Student: The target is a putative DNA-binding protein of the MmcQ/YjbR family from Lactovum miscens, possibly just one domain of it.

Its sequence is: MTLYELYEICENLGPIYQNCPFSKMEKDKTPTVAIRHLKNKKIFCYWIQHQDGDLVIAVKLNPERAETLREEFGAVNPAWHMNKTHWSDIKLDSDLSDEQILTLVEESYQLTK

The starting design, a 67-residue minibinder, is: SDEADERQLQNGVLKGKDPEAGKYYDQSEALLEEAEAAKGDKKKHDALMKQVAALYEKMDRIYKKFQ

A model of the two together, with the target as the first chain:
């Protein structure tokens, strides 16, 4: 899954936009991309490169849901950059399909709406 | 709003850029974990969250160096 494909999936959920809020701090690195509700401007998904070079999609989930997913899938880990109870990192090209990733992105969208 | 989520993401990215901010970030994460465990005790939870807020203020001052 690419950032373009992720954004296209998110556009199908409802009115959204994206920005790069840390570009001054990140400079020449792959920028962090926050995907947000248009109306309330809350982040429901972000694309970030970890310091080890790995690309992840991070989403907000119900804590019990997130704990279950982390037990079932190696791709799902507590977020590096956010509250680890509510935010999870989804490692790309791992044991989650694009359809499963879309389901989690939609859950985050609904939780933040 | 969920300005707390955006502020938390900012601080997580800042940790990779500034060692002092990284220390404050690690301390805030330990306090957040303790606060989550104390959700049934409003007084304890609120005291822990006040300490988190103070650490976030310190990180905000460091973040401004990059602006």
């Amino acid at each position: 899954m690419t950032l373009y494909e992720l954004y296209e999936i998110c556009e199908n959920l409802g009115p959204i936009y994206q920005n790069c809020p840390f570009s001054k701090m990140e400079k020449d690195k792959t920028p962090t991309v926050a995907i947000r509700h248009l109306k309330n401007k809350k982040i429901f998904c972000y694309w970030i490169q970890h310091q080890d070079g790995d690309l992840v999609i991070a989403v907000k989930l119900n804590p019990e849901r997130a704990e279950t997913l982390r037990e079932e899938f190696g791709a799902v880990n507590p977020a590096w950059h956010m509250n680890k109870t509510h935010w999870s990192d989804i490692k790309l090209d791992s044991d989650l399909s694009d359809e499963q990733i879309l389901t989690l992105v939609e859950e985050s969208y609904q939780l933040t709406k | 709003s969920d300005e707390a989520d955006e502020r938390q993401l900012q601080n997580g990215v800042l940790k990779g850029k500034d060692p002092e901010a990284g220390k404050y970030y690690d301390q805030s994460e330990a306090l957040l974990e303790e606060a989550e465990a104390a959700k049934g005790d409003k007084k304890k939870h609120d005291a822990l969250m006040k300490q988190v807020a103070a650490l976030y203020e310190k990180m905000d001052r460091i973040y401004k160096k990059f602006q």

What is the site like?

Tutor: It spans a short helix carrying Lys24, Met25 and Glu26, strand residues such as Arg36 and Tyr46, and loops carrying Phe22, Lys42 and the stretch from Trp80 to Lys84. Every structure and effect here comes from a prediction model's assessment of the interface, with no experiment to confirm it.

Student: What does L32N, in the binder's second helix, do?

Tutor: It is predicted to be tolerated. The starting design has no reliable placement on the target, and trading greasy leucine for polar asparagine does not give it one. The start remains the parent, the design each change is made from and compared with.

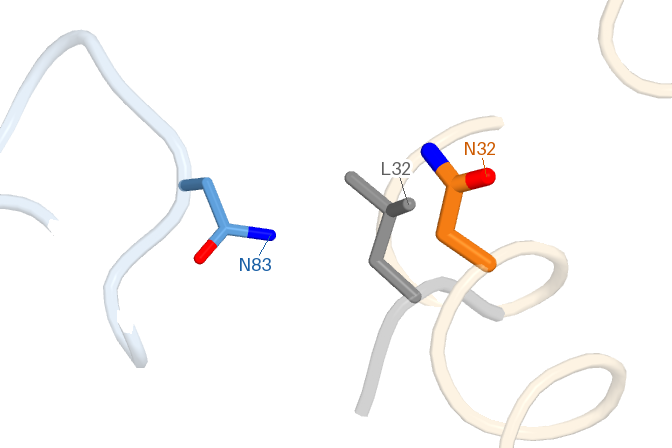
L32N is shown with target Asn83, with the old side chain in gray, the new one in orange and target residues in blue. The close-ups each come from a single predicted structure, whose polar contacts are dashed; the text goes by what most predictions agree on, which may be fewer bonds.

Student: And E29R, in the same helix?

Tutor: Computed binding stays about level. The charge reverses, but the arginine only grazes target Met82, Asn83 and Lys84, apparently too lightly to help. The parent stays.

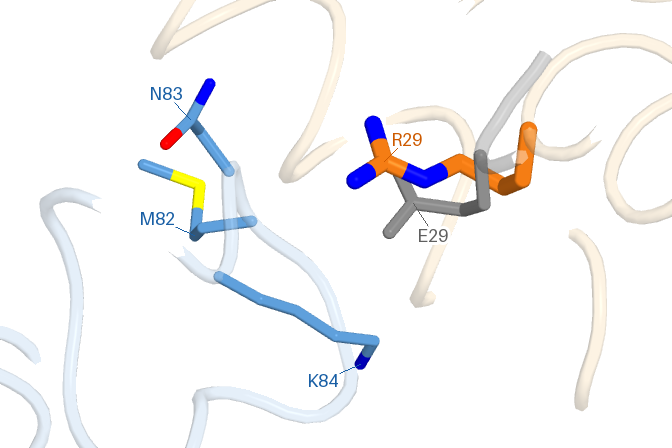
E29R is shown with target Met82, Asn83 and Lys84.

Student: What about Q10N, in the first helix?

Tutor: Predicted affinity is lower, so Gln10 stays. Asparagine keeps the amide on a shorter arm, but neither design docks convincingly, so contacts cannot explain the drop.

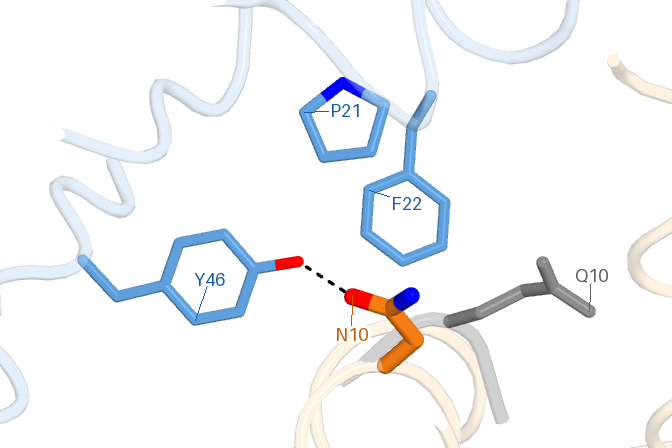
Q10N is shown with target Pro21, Phe22 and Tyr46.

Student: How does K17F, further along that helix, fare?

Tutor: It is expected to enhance affinity greatly, and it becomes the parent. Where the lysine design had no dependable pose, Phe17 rests against target Met25, Glu26 and Lys29. The ring probably anchors the binder by covering the methionine and the hydrocarbon stems of the charged residues. Removing a positive charge near target Lys29 may also help.

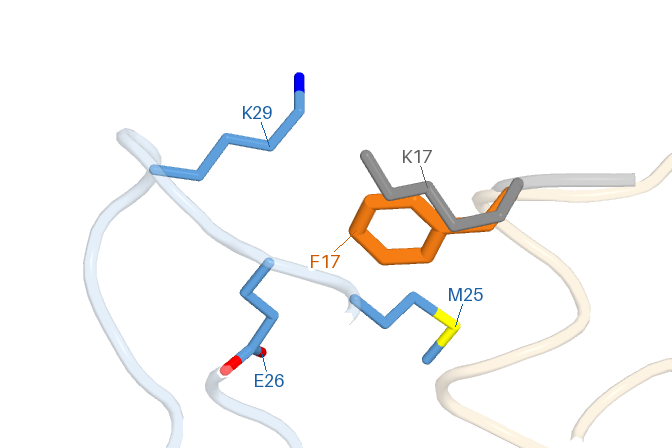
K17F is shown with target Met25, Glu26 and Lys29.

Student: What happens with Q67G, at the binder's tail?

Tutor: Computed binding goes down, and the change is dropped. Gln67 only brushes target Lys24, whereas glycine makes a hydrogen bond to it through the backbone. That does not account for the loss, though glycine may loosen the end of the preceding helix.

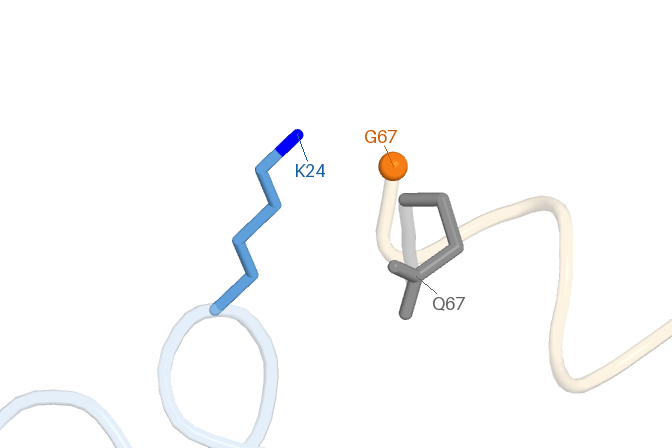
Q67G is shown with target Lys24.

Student: And D2E, at the other end?

Tutor: It is predicted to be tolerated, with no gain, so Asp2 stays. The aspartate lies against target Lys42 and forms a salt bridge with it. The longer glutamate keeps the contact and the charge but loses the bridge, which suggests that this exact pairing is dispensable.

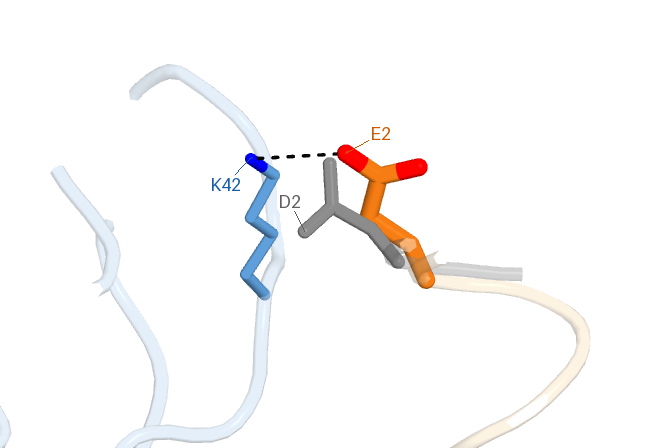
D2E is shown with target Lys42.

Student: What does Q10R do?

Tutor: Predicted affinity is higher, and Arg10 joins Phe17 in the parent. Both glutamine and arginine lie against target Phe22, but arginine's long stem and flat, charged tip may suit an aromatic ring better.

Nearby contacts shift too. Binder Asp2 switches its salt bridge from target Lys42 to Arg36 and touches Lys41, while binder Glu6 reaches target Phe22. Binder Asp5 loses its bridge to target Lys60 and its contact with Trp87. The gain may partly reflect this resettling.

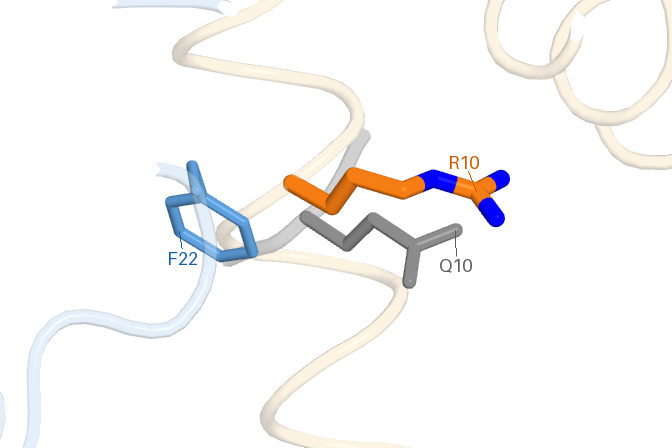
Q10R is shown with target Phe22.

Student: What about V13M, a helical turn further on?

Tutor: It is expected to reduce affinity, so Val13 stays. Valine sits against target Phe22, Met25 and Glu26. Methionine reaches Ile48 and His81 but gives up Met25, and binder Asp2 and Glu6 lose the contacts they had just gained. A compact side chain seems to seat the helix better here.

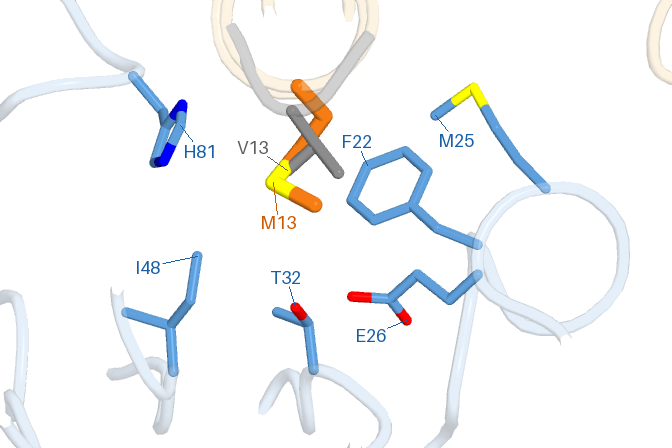
V13M is shown with target Phe22, Met25, Glu26, Thr32, Ile48 and His81.

Student: How does Y63F, in the third helix, turn out?

Tutor: It is predicted to be damaging, and Tyr63 is kept. Tyrosine contacts target Met25, while phenylalanine contacts both Met25 and Phe22. Binder Asp2 and Glu6 again lose their recent contacts, and binder Asp5 returns to target Lys60 and Trp87. The hydroxyl has no evident partner on the target, so why removing it hurts is unclear.

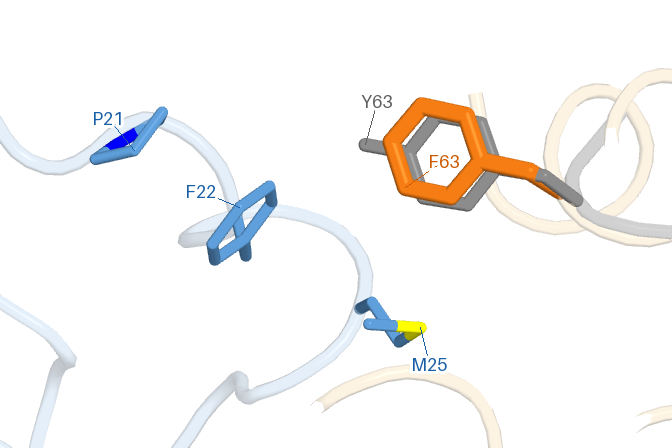
Y63F is shown with target Pro21, Phe22 and Met25.

Student: And adding a hydroxyl, with F17Y?

Tutor: Predicted affinity is essentially unchanged, so the parent keeps Phe17. Either ring meets target Met25, Glu26 and Lys29. The shared aromatic surface is probably what counts.

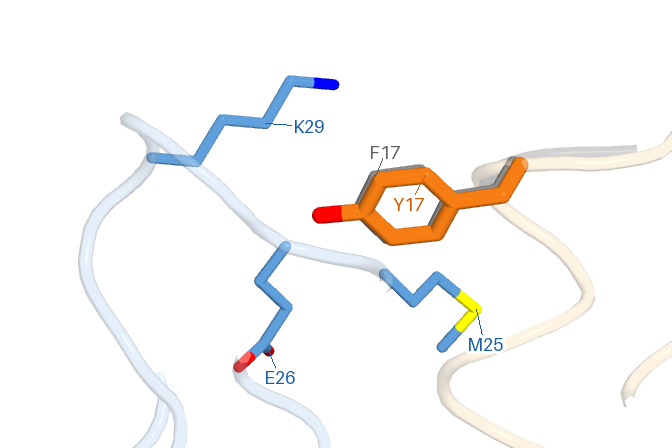
F17Y is shown with target Met25, Glu26 and Lys29.

Student: What does L14W, in the first helix, do?

Tutor: Computed binding goes down sharply, and Leu14 stays. Leucine nestles against target Met25, but with tryptophan the binder can no longer be placed reliably. The double ring is probably too bulky for a spot where several binder side chains gather around that methionine.

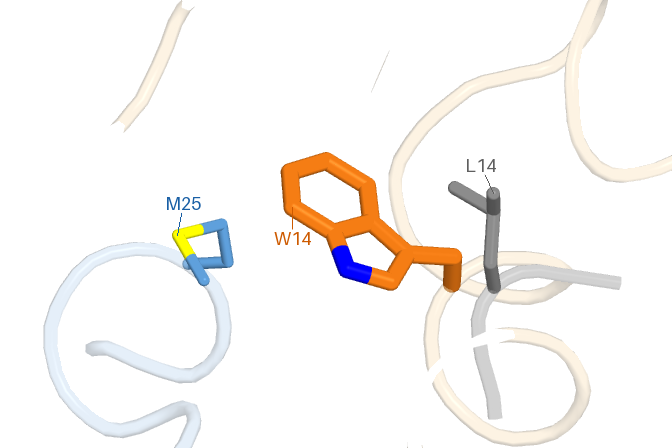
L14W is shown with target Met25.

Student: What about Q8R, earlier in that helix?

Tutor: It is predicted to be advantageous, and Arg8 is carried forward with Arg10 and Phe17. Glutamine contacts target Met82 and Asn83 and hydrogen-bonds to the Asn83 backbone. Arginine instead lies along His81 and Met82 and bonds to the Met82 backbone.

Target His81 also gains a backbone-to-backbone hydrogen bond with binder Leu9, plus packing and a hydrogen bond from binder Tyr25. This closer grip on the loop seems to outweigh placing a positive charge near target Lys84. It comes as binder Asp2 lets go of target Arg36 and Lys41, and binder Glu6 leaves target Phe22.

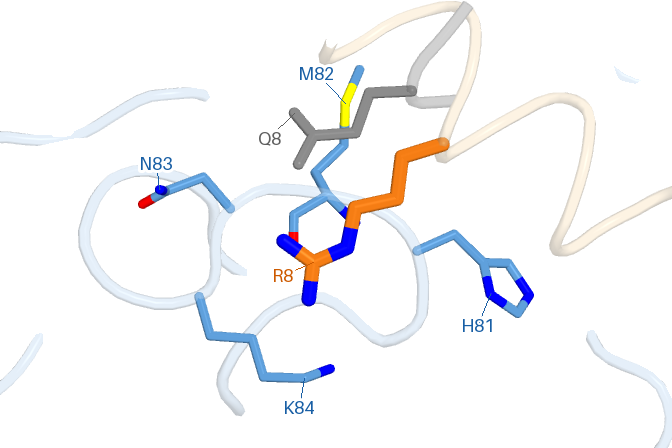
Q8R is shown with target His81, Met82, Asn83 and Lys84.

Student: How does F66Y, near the binder's tail, fare?

Tutor: Computed binding holds about steady, and Phe66 stays. Both rings lean on target Met25, so the hydroxyl appears to be accommodated without adding anything.

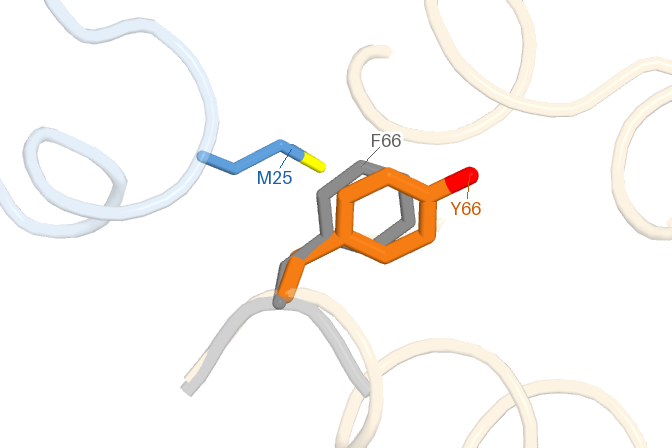
F66Y is shown with target Met25.

Student: What happens with D2A?

Tutor: Predicted affinity is lower, so Asp2 remains. In this parent it again forms a salt bridge with target Lys42, whereas alanine merely touches Lys41 and Lys42. Binder Glu6 gains contacts with target Pro21 and Phe22, and binder Arg8 with target Asn83, but binder Arg8 and Leu9 lose their hold on target His81. Since glutamate was tolerated without the bridge, the negative charge may matter more than the particular pairing.

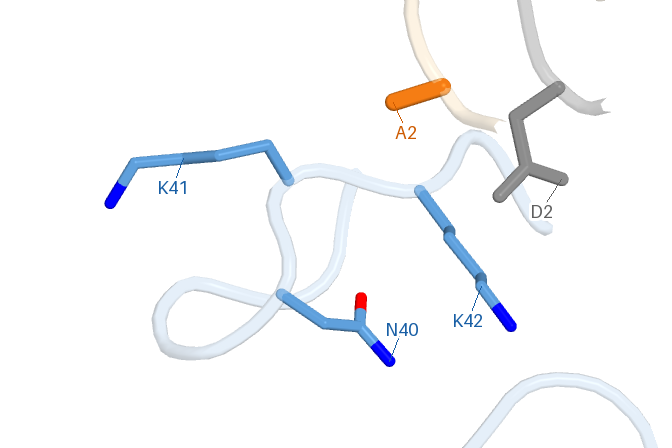
D2A is shown with target Asn40, Lys41 and Lys42.

Student: And R10L?

Tutor: It is expected to reduce affinity greatly, so Arg10 stays. Arginine lies against target Phe22, and with leucine the docking becomes uncertain. A hydrophobic partner for that ring is apparently not enough. Given the results with asparagine and glutamine, the position seems to favor length combined with a polar tip.

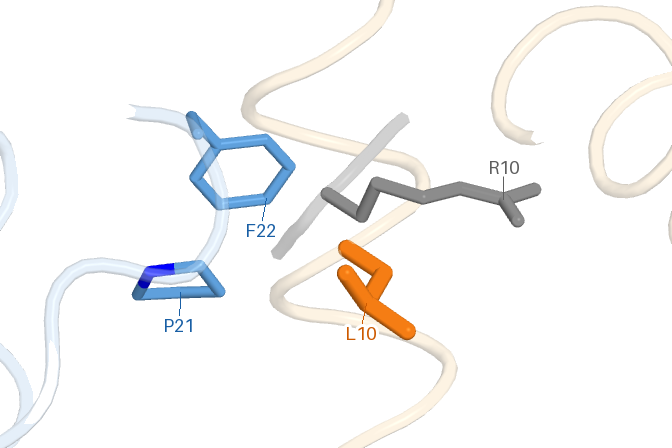
R10L is shown with target Pro21 and Phe22.

Student: What does R8S do?

Tutor: Computed binding goes down steeply, and Arg8 is retained. Serine still touches target Met82 but loses His81 and the hydrogen bond to the Met82 backbone. Binder Tyr25 also parts from target His81, and binder Val13 from target Glu26, although binder Asp5 gains a contact with target Trp87. Serine is probably too short to reach the loop's backbone as glutamine and arginine do.

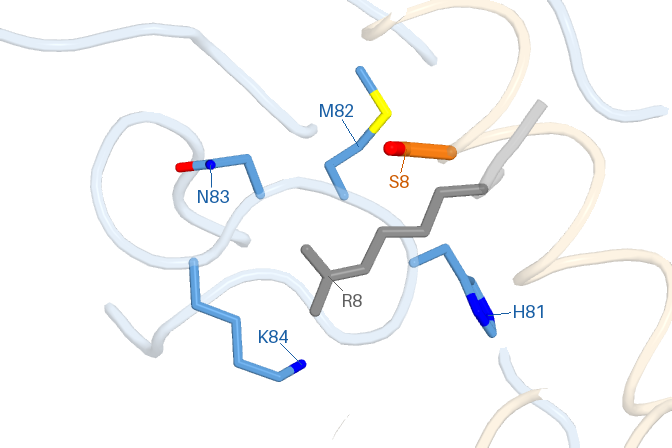
R8S is shown with target His81, Met82, Asn83 and Lys84.

Student: What about Y25P, in the second helix?

Tutor: It is predicted to be severely damaging, so Tyr25 stays. The tyrosine packs against target His81 and hydrogen-bonds to it and to the Trp80 backbone. With proline, no trustworthy pose remains. Proline removes both ring and hydroxyl and also tends to disrupt helices, so lost contacts and a disturbed fold could each contribute.

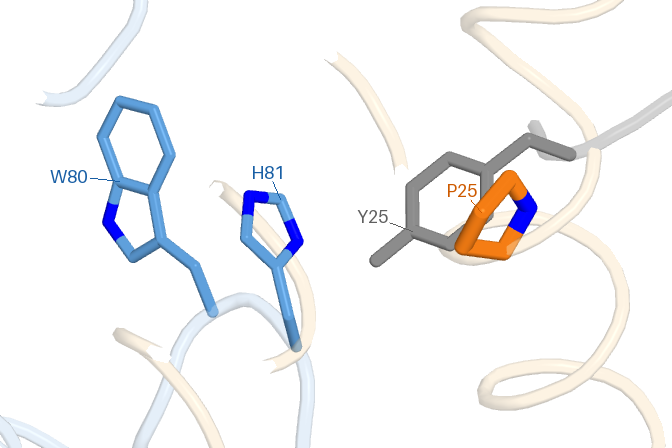
Y25P is shown laid onto the parent's pose, with target Trp80 and His81.

Student: How does R10Y turn out?

Tutor: Predicted affinity is far lower, and the parent stands. Tyrosine could in principle stack on target Phe22, which arginine contacts, but the binder loses its well-defined placement. A rigid ring probably cannot substitute for a long, flexible, polar side chain here.

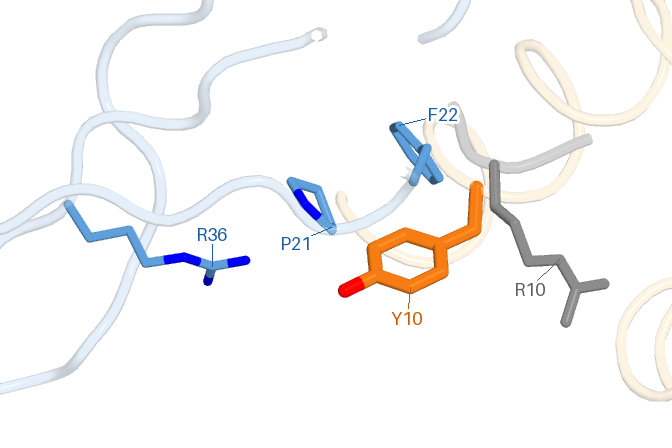
R10Y is shown with target Pro21, Phe22 and Arg36.

Student: Which design is best overall?

Tutor: The one combining K17F, Q10R and Q8R. Its predicted affinity is far higher than the start's, and its interface is modelled with confidence.

Its sequence is: SDEADERRLRNGVLKGFDPEAGKYYDQSEALLEEAEAAKGDKKKHDALMKQVAALYEKMDRIYKKFQ

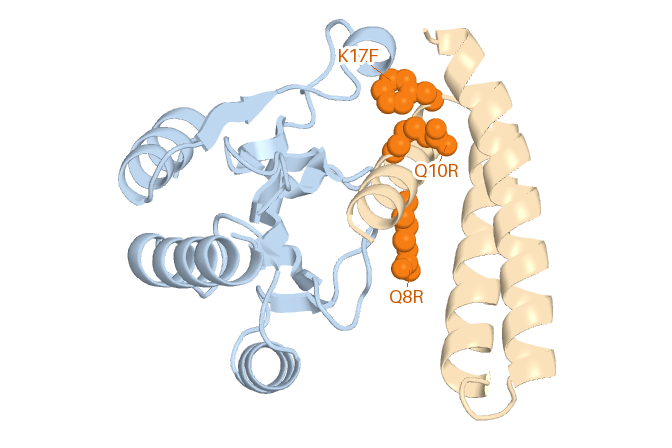
The whole final complex is shown with the target in pale blue, the binder in pale orange and the side chains changed by Q8R, Q10R and K17F as orange spheres.

Student: So what does this target want from a binder?

Tutor: The predictions favor a first helix that links the target's Phe22 and Met25 patch to its His81 loop. On the patch, they favor a phenylalanine or tyrosine ring at binder position 17, compact valine at 13, leucine at 14 and arginine at 10. Binder Tyr63 and Phe66 add cover for target Met25, and tyrosine also serves at 66.

At the loop, they favor binder Arg8, which is long enough to bond to the backbone, and binder Tyr25, with its ring and hydroxyl. Binder Leu9, never varied, spans both regions by contacting target Phe22, Tyr46, His81 and Met82. Around the edge, an acidic residue is favored at binder position 2, near target Lys42. Binder Glu6 and Glu29 pair with target Arg36 and Lys84, though the value of those bridges is not established.

The predictions argue against extra bulk at binder positions 13 and 14, shorter or ring-bearing replacements at 10, a tiny side chain at 8, alanine at 2, proline at 25, phenylalanine at 63 and glycine at 67.